Engineer: The surface in question lies on a TusA family sulfurtransferase from Bacillota, where a nanobody covers one face of a helix, a neighbouring strand and the loop that follows it.

The target is: MREIDARGLSCPEPVMQVNMALKAFPGEELKILVSEAHSYHNVEDLLKDKKIAYEGKELEEHYEIIARP

The starting nanobody is: DVQLVESGGGLVNPGGSLRLSCAASGRPLSRFIVGWFRQAPGKEREFVVAISRRGLTRDAVSLEGRFTISRDNAKNTVYLQINSLRPEDTAVYYCASTEGSIVTSITDEGEYDYWGQGTLVTVSS

Structure prediction before any mutation:
């Protein structure tokens, strides 16, 4: 599992980081960390558009997404 | 345990608006993900909208953004604003809460541990 820590990054950096990771590590599970709800939604929309299975989690100070390409 | 009581239902004309309230007692709603569900006569209960502790919202795509959820932790209350009401929106509306952390499953009623008794919204023809 590859960790993509995009906490504290503003749009569009979280989506760009995830796109780069999907290309660099094809087929690997990604653990994606984002701070804001809007970043969560943008990453979620990316994964939906690519038809990648995922699960999202709200933690005390951030969100976590596990993507399973 | 947390107790949830919905209010604000009633009879409304098509195109109208209503604001429903979900008042909690026993425990602070700030510890919960809160969702709204509805059940029309003869139909299965369906997801409407939910809000996480940190303010992430998710709504049912079929409702076209007409349903807006908000949270007021100081009043221990969650609100559902329903706009552009249609006869198809006639249903009993339920508030539900969970201490779970999974935000992708908040559309599934099975993820919610506590439920209100419901409030009836009737949209006239």
């Amino acid at each position: 599992m590859r960790e993509i820590d995009a906490r504290g990054l503003s749009c569009p950096e979280p989506v760009m980081q995830v796109n780069m990771a999907l290309k660099a590590f094809p087929g690997e599970e990604l653990k994606i960390l984002v701070s804001e709800a809007h970043s969560y939604h943008n990453v979620e929309d990316l994964l939906k558009d690519k038809k990648i299975a995922y699960e999202g989690k709200e933690l005390e100070e951030h969100y976590e997404i596990i993507a399973r390409p | 345990d947390v107790q949830l009581v919905e209010s604000g239902g009633g009879l409304v004309n098509p195109g109208g608006s209503l604001r429903l309230s979900c008042a909690a007692s026993g425990r602070p709603l700030s510890r919960f993900i809160v969702g709204w569900f509805r059940q029309a006569p003869g139909k299965e209960r369906e997801f409407v909208v939910a809000i996480s502790r940190r303010g992430l919202t998710r709504d049912a795509v079929s409702l076209e953004g007409r349903f807006t959820i908000s949270r007021d932790n100081a009043k221990n209350t969650v609100y559902l604003q329903i706009n552009s009401l249609r006869p198809e929106d006639t249903a009993v509306y339920y508030c539900a809460s969970t201490e779970g952390s999974i935000v992708t499953s908040i559309t599934d009623e099975g993820e919610y541990d506590y439920w209100g008794q419901g409030t009836l919204v009737t949209v006239s023809s």

Analyst: Numbering is sequential along each chain, with no antibody scheme. The binder's CDR2 spans the target's helix (A37 to K48) and loop (L59 to H62), while CDR3 runs along the strand (Y54 to E58). Every structure and change in binding here is a computed prediction that no measurement has confirmed.

Engineer: Each mutant is made from the incumbent, the best design so far, and compared with it. In CDR3, S101 lies against target K57 and pairs backbones with E58. V103 touches target Y40 and G56 to E58, pairing backbones with G56. With S101L and V103G, does the binder hold on any differently?

Analyst: Yes, it is predicted to lose hold badly, with no reliable pose. Glycine removes a nonpolar contact and loosens the backbone, though leucine may share the blame.

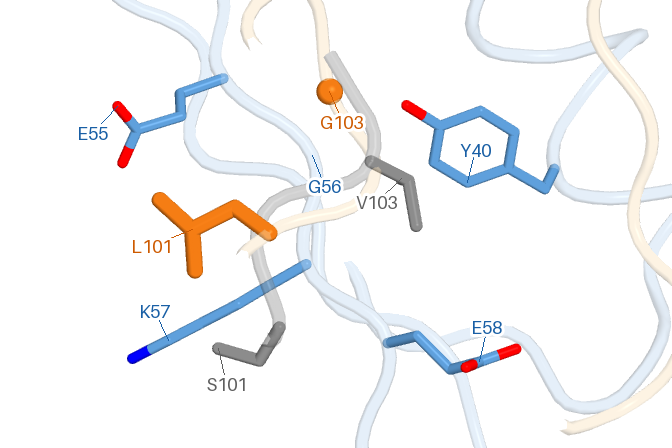
V103G and S101L overlaid on the incumbent's pose near target Y40 and E55 to E58, with old side chains gray, new ones orange and target residues blue. Here and below, any dashes link polar atoms that lie close in one sampled model; only those that persist from model to model count as bonds in the text.

Engineer: Suppose we swap in S101T and T104S. T104 rests on target Y54 and E55 and hydrogen-bonds to the G56 backbone. An upgrade?

Analyst: Yes, a predicted upgrade, and the new incumbent. S104 keeps those contacts and adds a backbone-to-backbone bond with G56. T101 still pairs with target E58 but leaves K57, and V103 loses its side contact with G56. The smaller serine may let the backbones settle closer, but neither mutation appears alone.

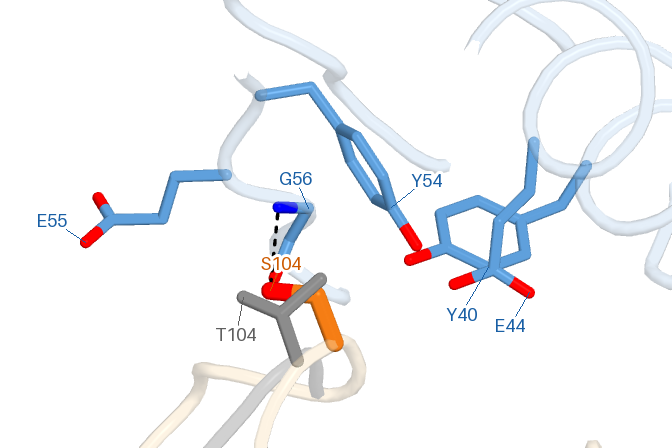
T104S beside target Y54, E55 and G56.

Engineer: In CDR2, R54 hydrogen-bonds to the backbones of target S35 and E60, bonds to E58 through its own backbone, and leans on E58, E61 and Y63. Is R54T with S104H tighter or looser?

Analyst: Far looser in the prediction, without a dependable pose. Threonine lacks arginine's reach, and histidine may crowd the strand.

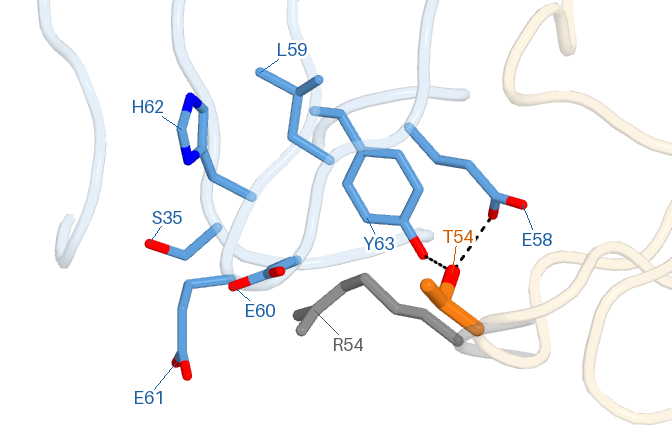
R54T beside target S35 and E58 to Y63.

Engineer: Binder L56 nestles among target A37, Y40, H41 and Y63. Does L56S with V103I leave binding unchanged?

Analyst: No, predicted binding falls sharply, and the pose is uncertain. Serine probably leaves that largely aromatic patch uncovered, while isoleucine may be too large for valine's place.

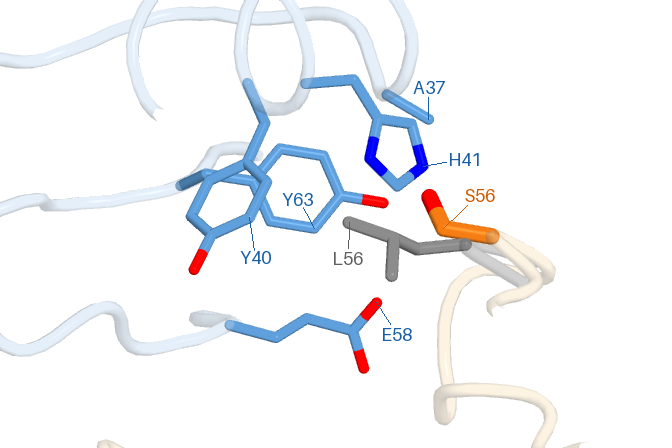
L56S overlaid on the incumbent's pose near target A37, Y40, H41 and Y63.

Engineer: Binder I102 lies across target E55 and K57. Claim: R54N with I102P binds about as well as the incumbent. True or false?

Analyst: False; it is predicted to bind much worse, with no trustworthy pose. Asparagine shortens the reach at 54, and proline may distort the stretch that follows the strand.

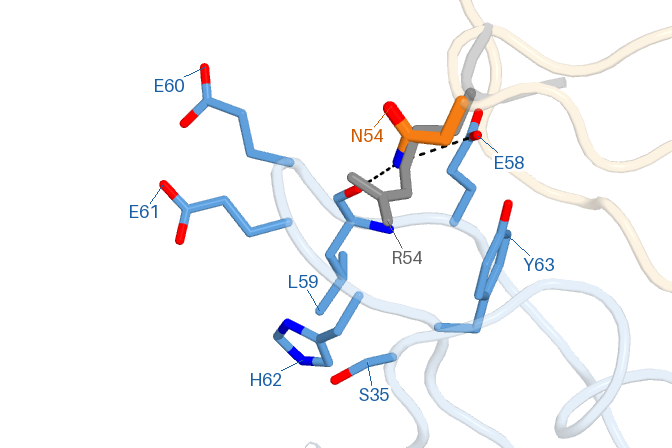
R54N beside target S35 and E58 to Y63.

Engineer: Binder R58 forms a salt bridge with target E44, close to the like-charged K48. Do R58K and S104L, the latter beside the strand, alter the grip?

Analyst: Yes, the modelled grip is far weaker, and no convincing pose emerges. Lysine keeps the charge, so I suspect leucine's bulk and missing hydroxyl, though arginine's shape could matter too.

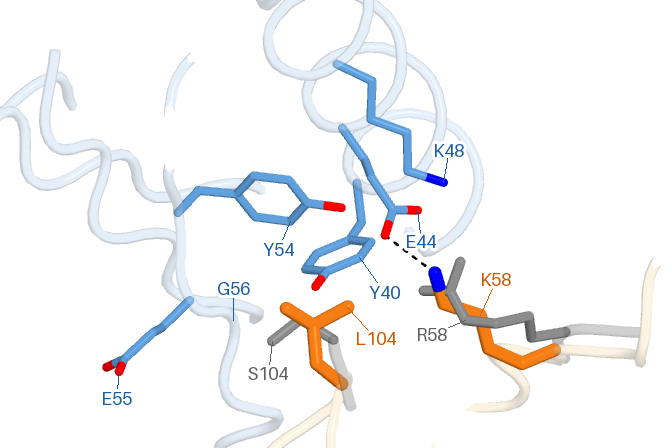
S104L and R58K beside target E44, K48 and Y54 to G56.

Engineer: Binder S52 hydrogen-bonds to target E58. Would S52A with R58G be an upgrade?

Analyst: No, a large predicted downgrade, leaving the pose in doubt. Both mutations remove a polar partner for a target glutamate, which plausibly explains it.

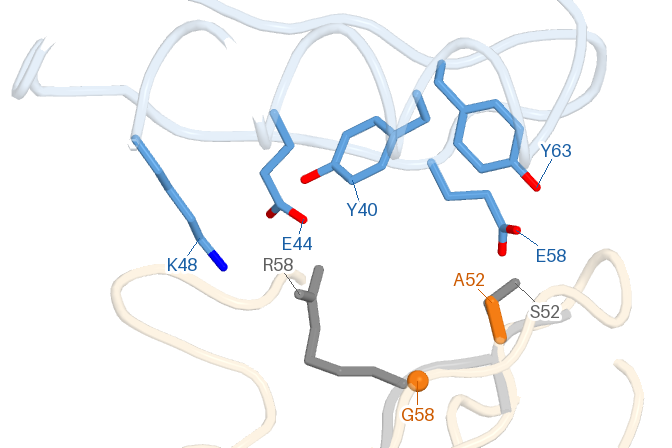
R58G and S52A overlaid on the incumbent's pose near target E44, K48 and E58.

Engineer: Take L56H on the aromatic patch and I102M over the strand. Tighter or looser?

Analyst: Looser, by prediction. H56 keeps target Y40, H41 and Y63 but loses A37. M102 keeps isoleucine's contacts, and R58 gains a salt bridge with target D45. A flat, polar ring may fill the patch less well, though methionine could contribute.

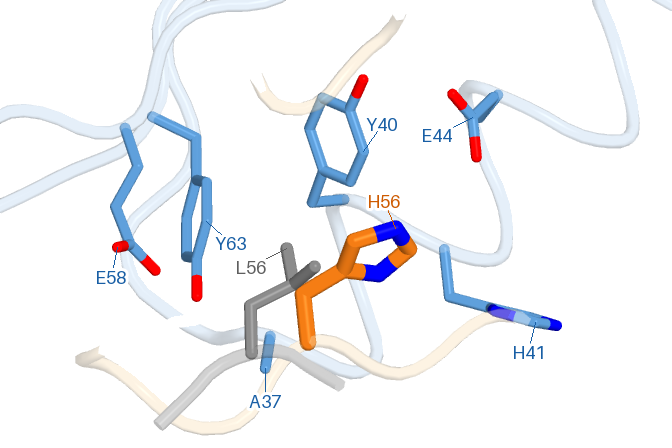
L56H beside target A37, Y40, H41 and Y63.

Engineer: Binder T57 hydrogen-bonds through its backbone to target H41. Does T57Y with I102P leave binding unchanged?

Analyst: No, computed binding drops steeply. Y57 keeps that bond and V103 regains contact with target G56, but P102 loses E55 and K57 and only grazes G56. Losing that cover on the strand is the likelier cause.

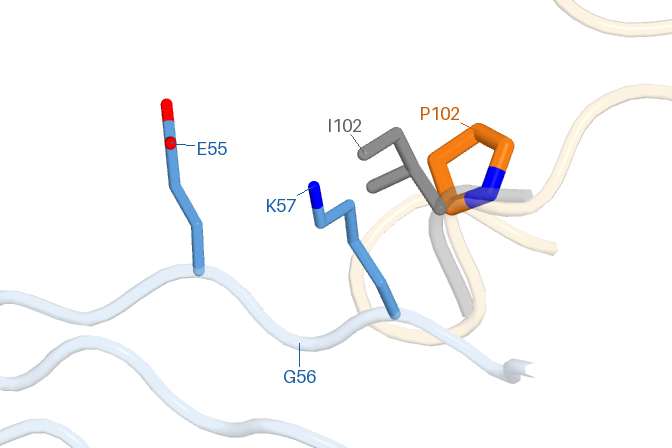
I102P beside target E55, G56 and K57.

Engineer: Binder G55 only brushes target E58. Claim: G55L with R54N, next door at the target's loop, matches the incumbent.

Analyst: False; predicted binding is far worse, with no credible pose. Arginine's bonds are presumably gone, and leucine may strain a turn that suits glycine.

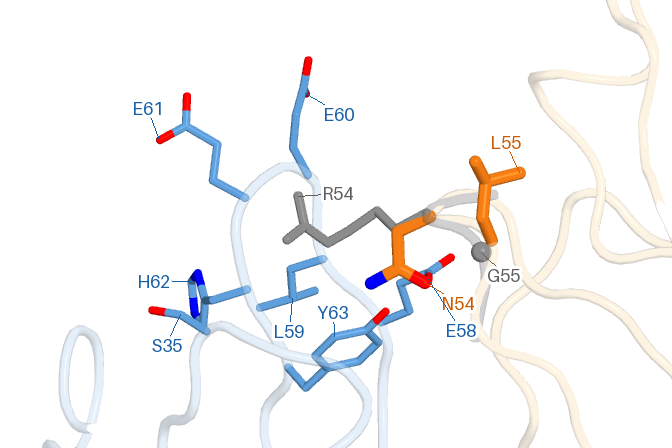
R54N and G55L overlaid on the incumbent's pose near target S35 and E58 to Y63.

Engineer: L56 and T57 both meet target H41. If we swap in L56S and T57I, does the hold change?

Analyst: Yes, it is expected to weaken greatly. S56 hydrogen-bonds to H41 but gives up leucine's nonpolar contacts. I57 loses its backbone bond, and R54 loses its bond to target E60. A new hydrogen bond seems poor compensation for all that.

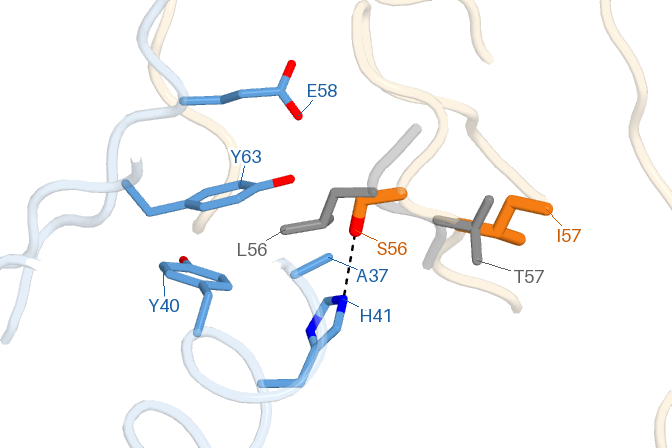
L56S and T57I beside target A37, Y40, H41 and Y63.

Engineer: In CDR3, T101 pairs backbones with target E58, and T107 has no lasting contact. Would T101N with T107G be an upgrade?

Analyst: Yes, the prediction is an upgrade, and this becomes the incumbent. N101 keeps the pairing and restores contact with target K57, which may help. G107 stays off the target, so the contacts cannot explain any part it plays.

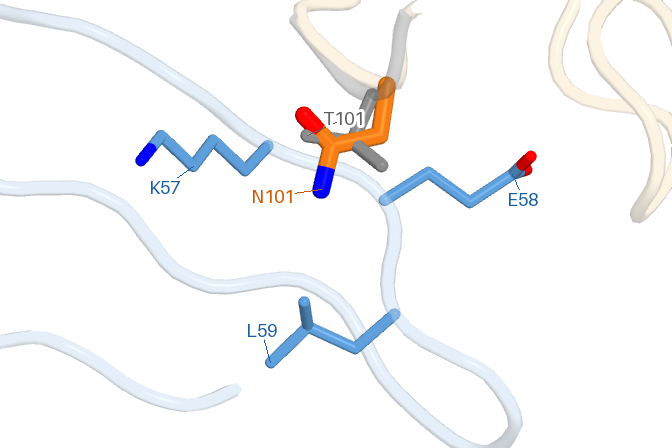
T101N beside target K57, E58 and L59.

Engineer: Binder R53 bonds to target E58 through its backbone, and S104 now rests on Y54 to G56. Is R53K with S104G tighter or looser?

Analyst: Much looser, as modelled. K53 keeps its bond. G104 still pairs with G56 and gains a backbone bond to target Y40, but serine's side-chain contacts vanish. R54 trades its bond to target S35 for one to Y63, while N101 and V103 add contacts with E58. The missing hydroxyl may outweigh those gains.

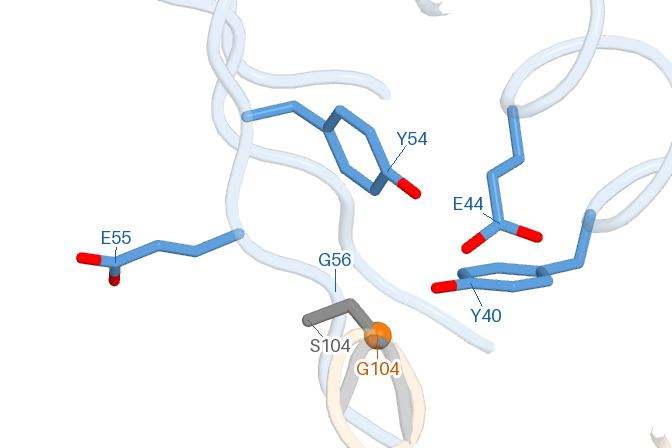
S104G beside target Y40 and Y54 to G56.

Engineer: Does S52G with R58N, at the partners of target E58 and E44, leave binding unchanged?

Analyst: No, it goes far down in the prediction. The new residues hardly reach those glutamates. R53 and V103 settle against E58, apparently too little to replace a hydrogen bond and a salt bridge.

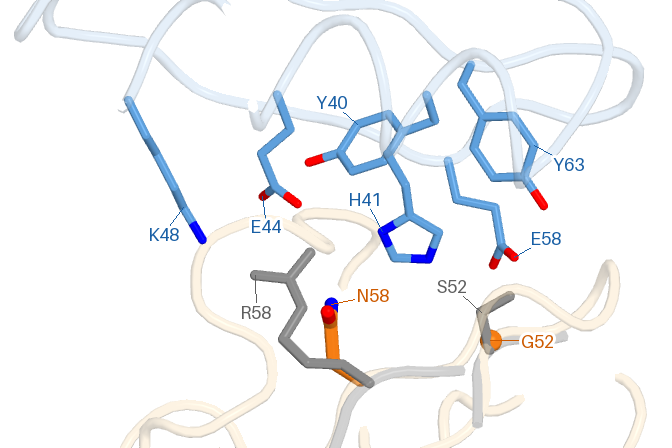
R58N and S52G beside target E44, K48 and E58.

Engineer: V103 touches target Y40 and K57 and, like S104, pairs with G56. Claim: V103I with S104P binds about equally.

Analyst: False; it is predicted to be much weaker, with no settled pose. Proline lacks both a hydroxyl and a backbone NH, so it probably disrupts the bonding to G56. Isoleucine's own effect stays unclear.

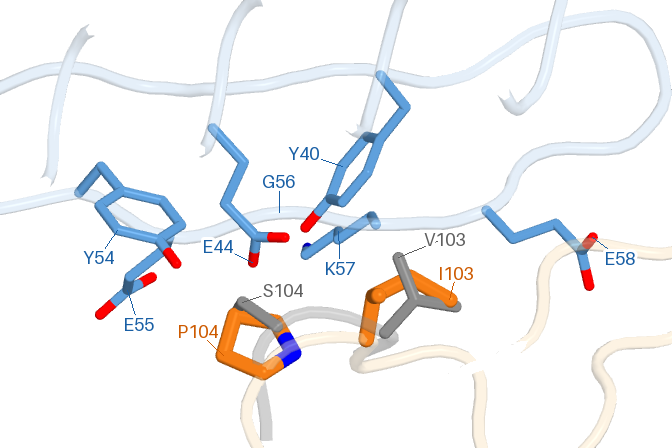
V103I and S104P beside target Y40 and Y54 to E58.

Engineer: Try G55P, which replaces a glancing contact with target E58, and R58E, at the bridge to target E44. Any difference in hold?

Analyst: Yes, a large predicted loss, and the pose is unreliable. The new glutamate would likely repel E44 despite the nearby K48, and proline may distort CDR2.

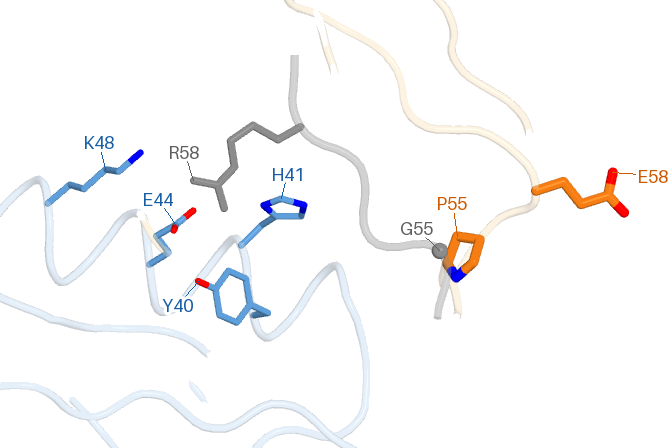
R58E and G55P overlaid on the incumbent's pose near target E44 and K48.

Engineer: Suppose R54F and G55E go in, where arginine reaches target S35 and E60. An upgrade?

Analyst: No, a predicted downgrade. F54 keeps the backbone bond to target E58 and lies against E58 to E60, but loses the bonds to S35 and E60. Binder E55 makes little contact, while R53, N101 and V103 gain contacts with E58. The ring's bulk may partly stand in for arginine, since the shorter replacements so far came in mutants that fared worse.

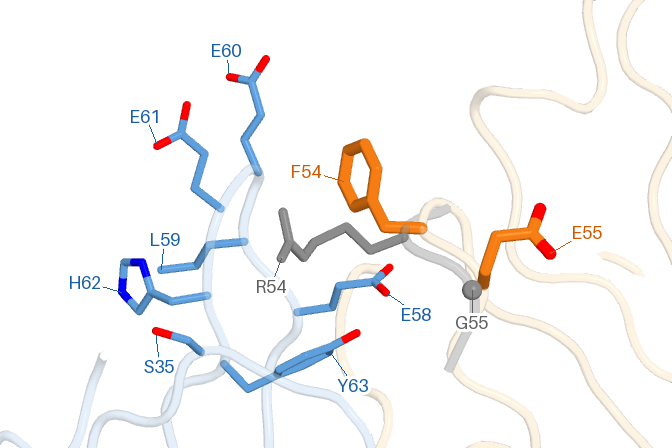
R54F and G55E beside target S35 and E58 to Y63.

Engineer: What about R53Q, beside target E58, with I102A, over E55 and K57? Tighter or looser?

Analyst: Far looser, the prediction says. Q53 keeps its backbone bond, but A102 only skims target G56 and K57. R54 exchanges its bond to target S35 for bonds to L59 and H62, and N101 adds one to E58. As with proline, position 102 seems to need a longer side chain.

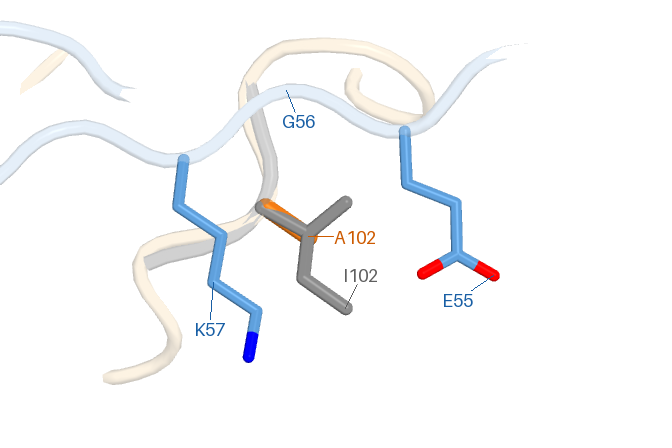
I102A beside target E55, G56 and K57.

Engineer: S52 and R54 both bond to target E58. Does S52D with R54S leave binding unchanged?

Analyst: No, expected binding falls a long way, with no clear pose. Aspartate probably repels E58, and serine is too short for arginine's contacts.

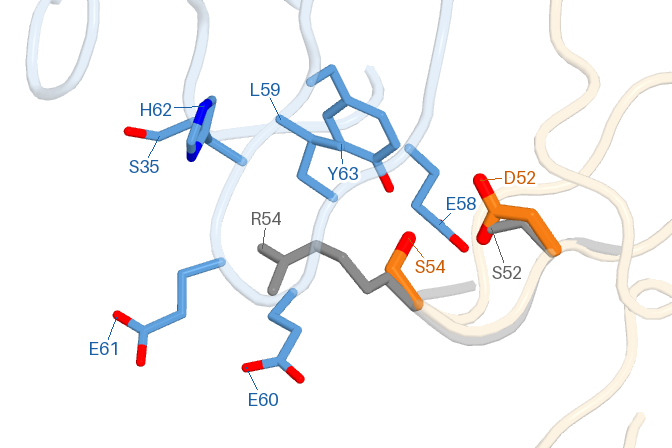
R54S and S52D overlaid on the incumbent's pose near target S35 and E58 to Y63.

Engineer: Which design comes out best?

Analyst: The one carrying S101N, T104S and T107G relative to the start. It is predicted to bind far better, with moderate confidence in the modelled interface.

Its sequence is: DVQLVESGGGLVNPGGSLRLSCAASGRPLSRFIVGWFRQAPGKEREFVVAISRRGLTRDAVSLEGRFTISRDNAKNTVYLQINSLRPEDTAVYYCASTEGNIVSSIGDEGEYDYWGQGTLVTVSS

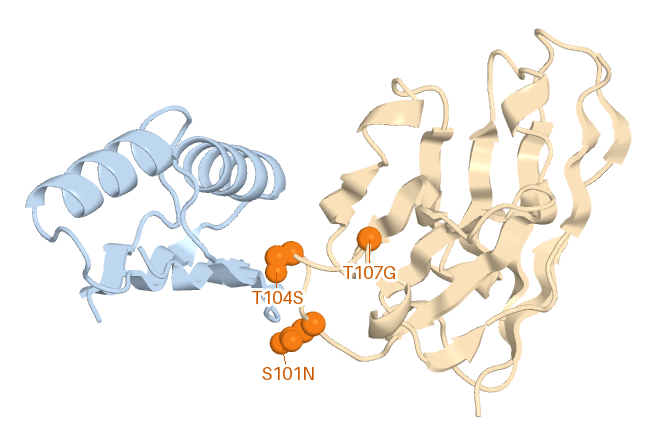
The whole final complex, with the target pale blue, the binder pale orange and side chains that differ from the start as orange spheres.

Engineer: So what does this target want from a binder?

Analyst: Mutations came in pairs, so each preference is an inference. In CDR2, the predictions favor a hydroxyl at 52 for target E58, arginine at 54 to reach S35 and the loop, leucine at 56 for the aromatic patch, and arginine at 58 for E44. Binder R53 and T57 supply backbone bonds, and no mutant argues for replacing them or G55.

In CDR3, they favor backbone pairing with target G56 and E58, supported by asparagine at 101, a sizeable nonpolar residue at 102, valine at 103 and a small hydroxyl side chain at 104. They disfavor proline in either contact stretch, acidic residues facing the target's glutamates, bulk at 104, and trimming the side chains that cover the helix and strand.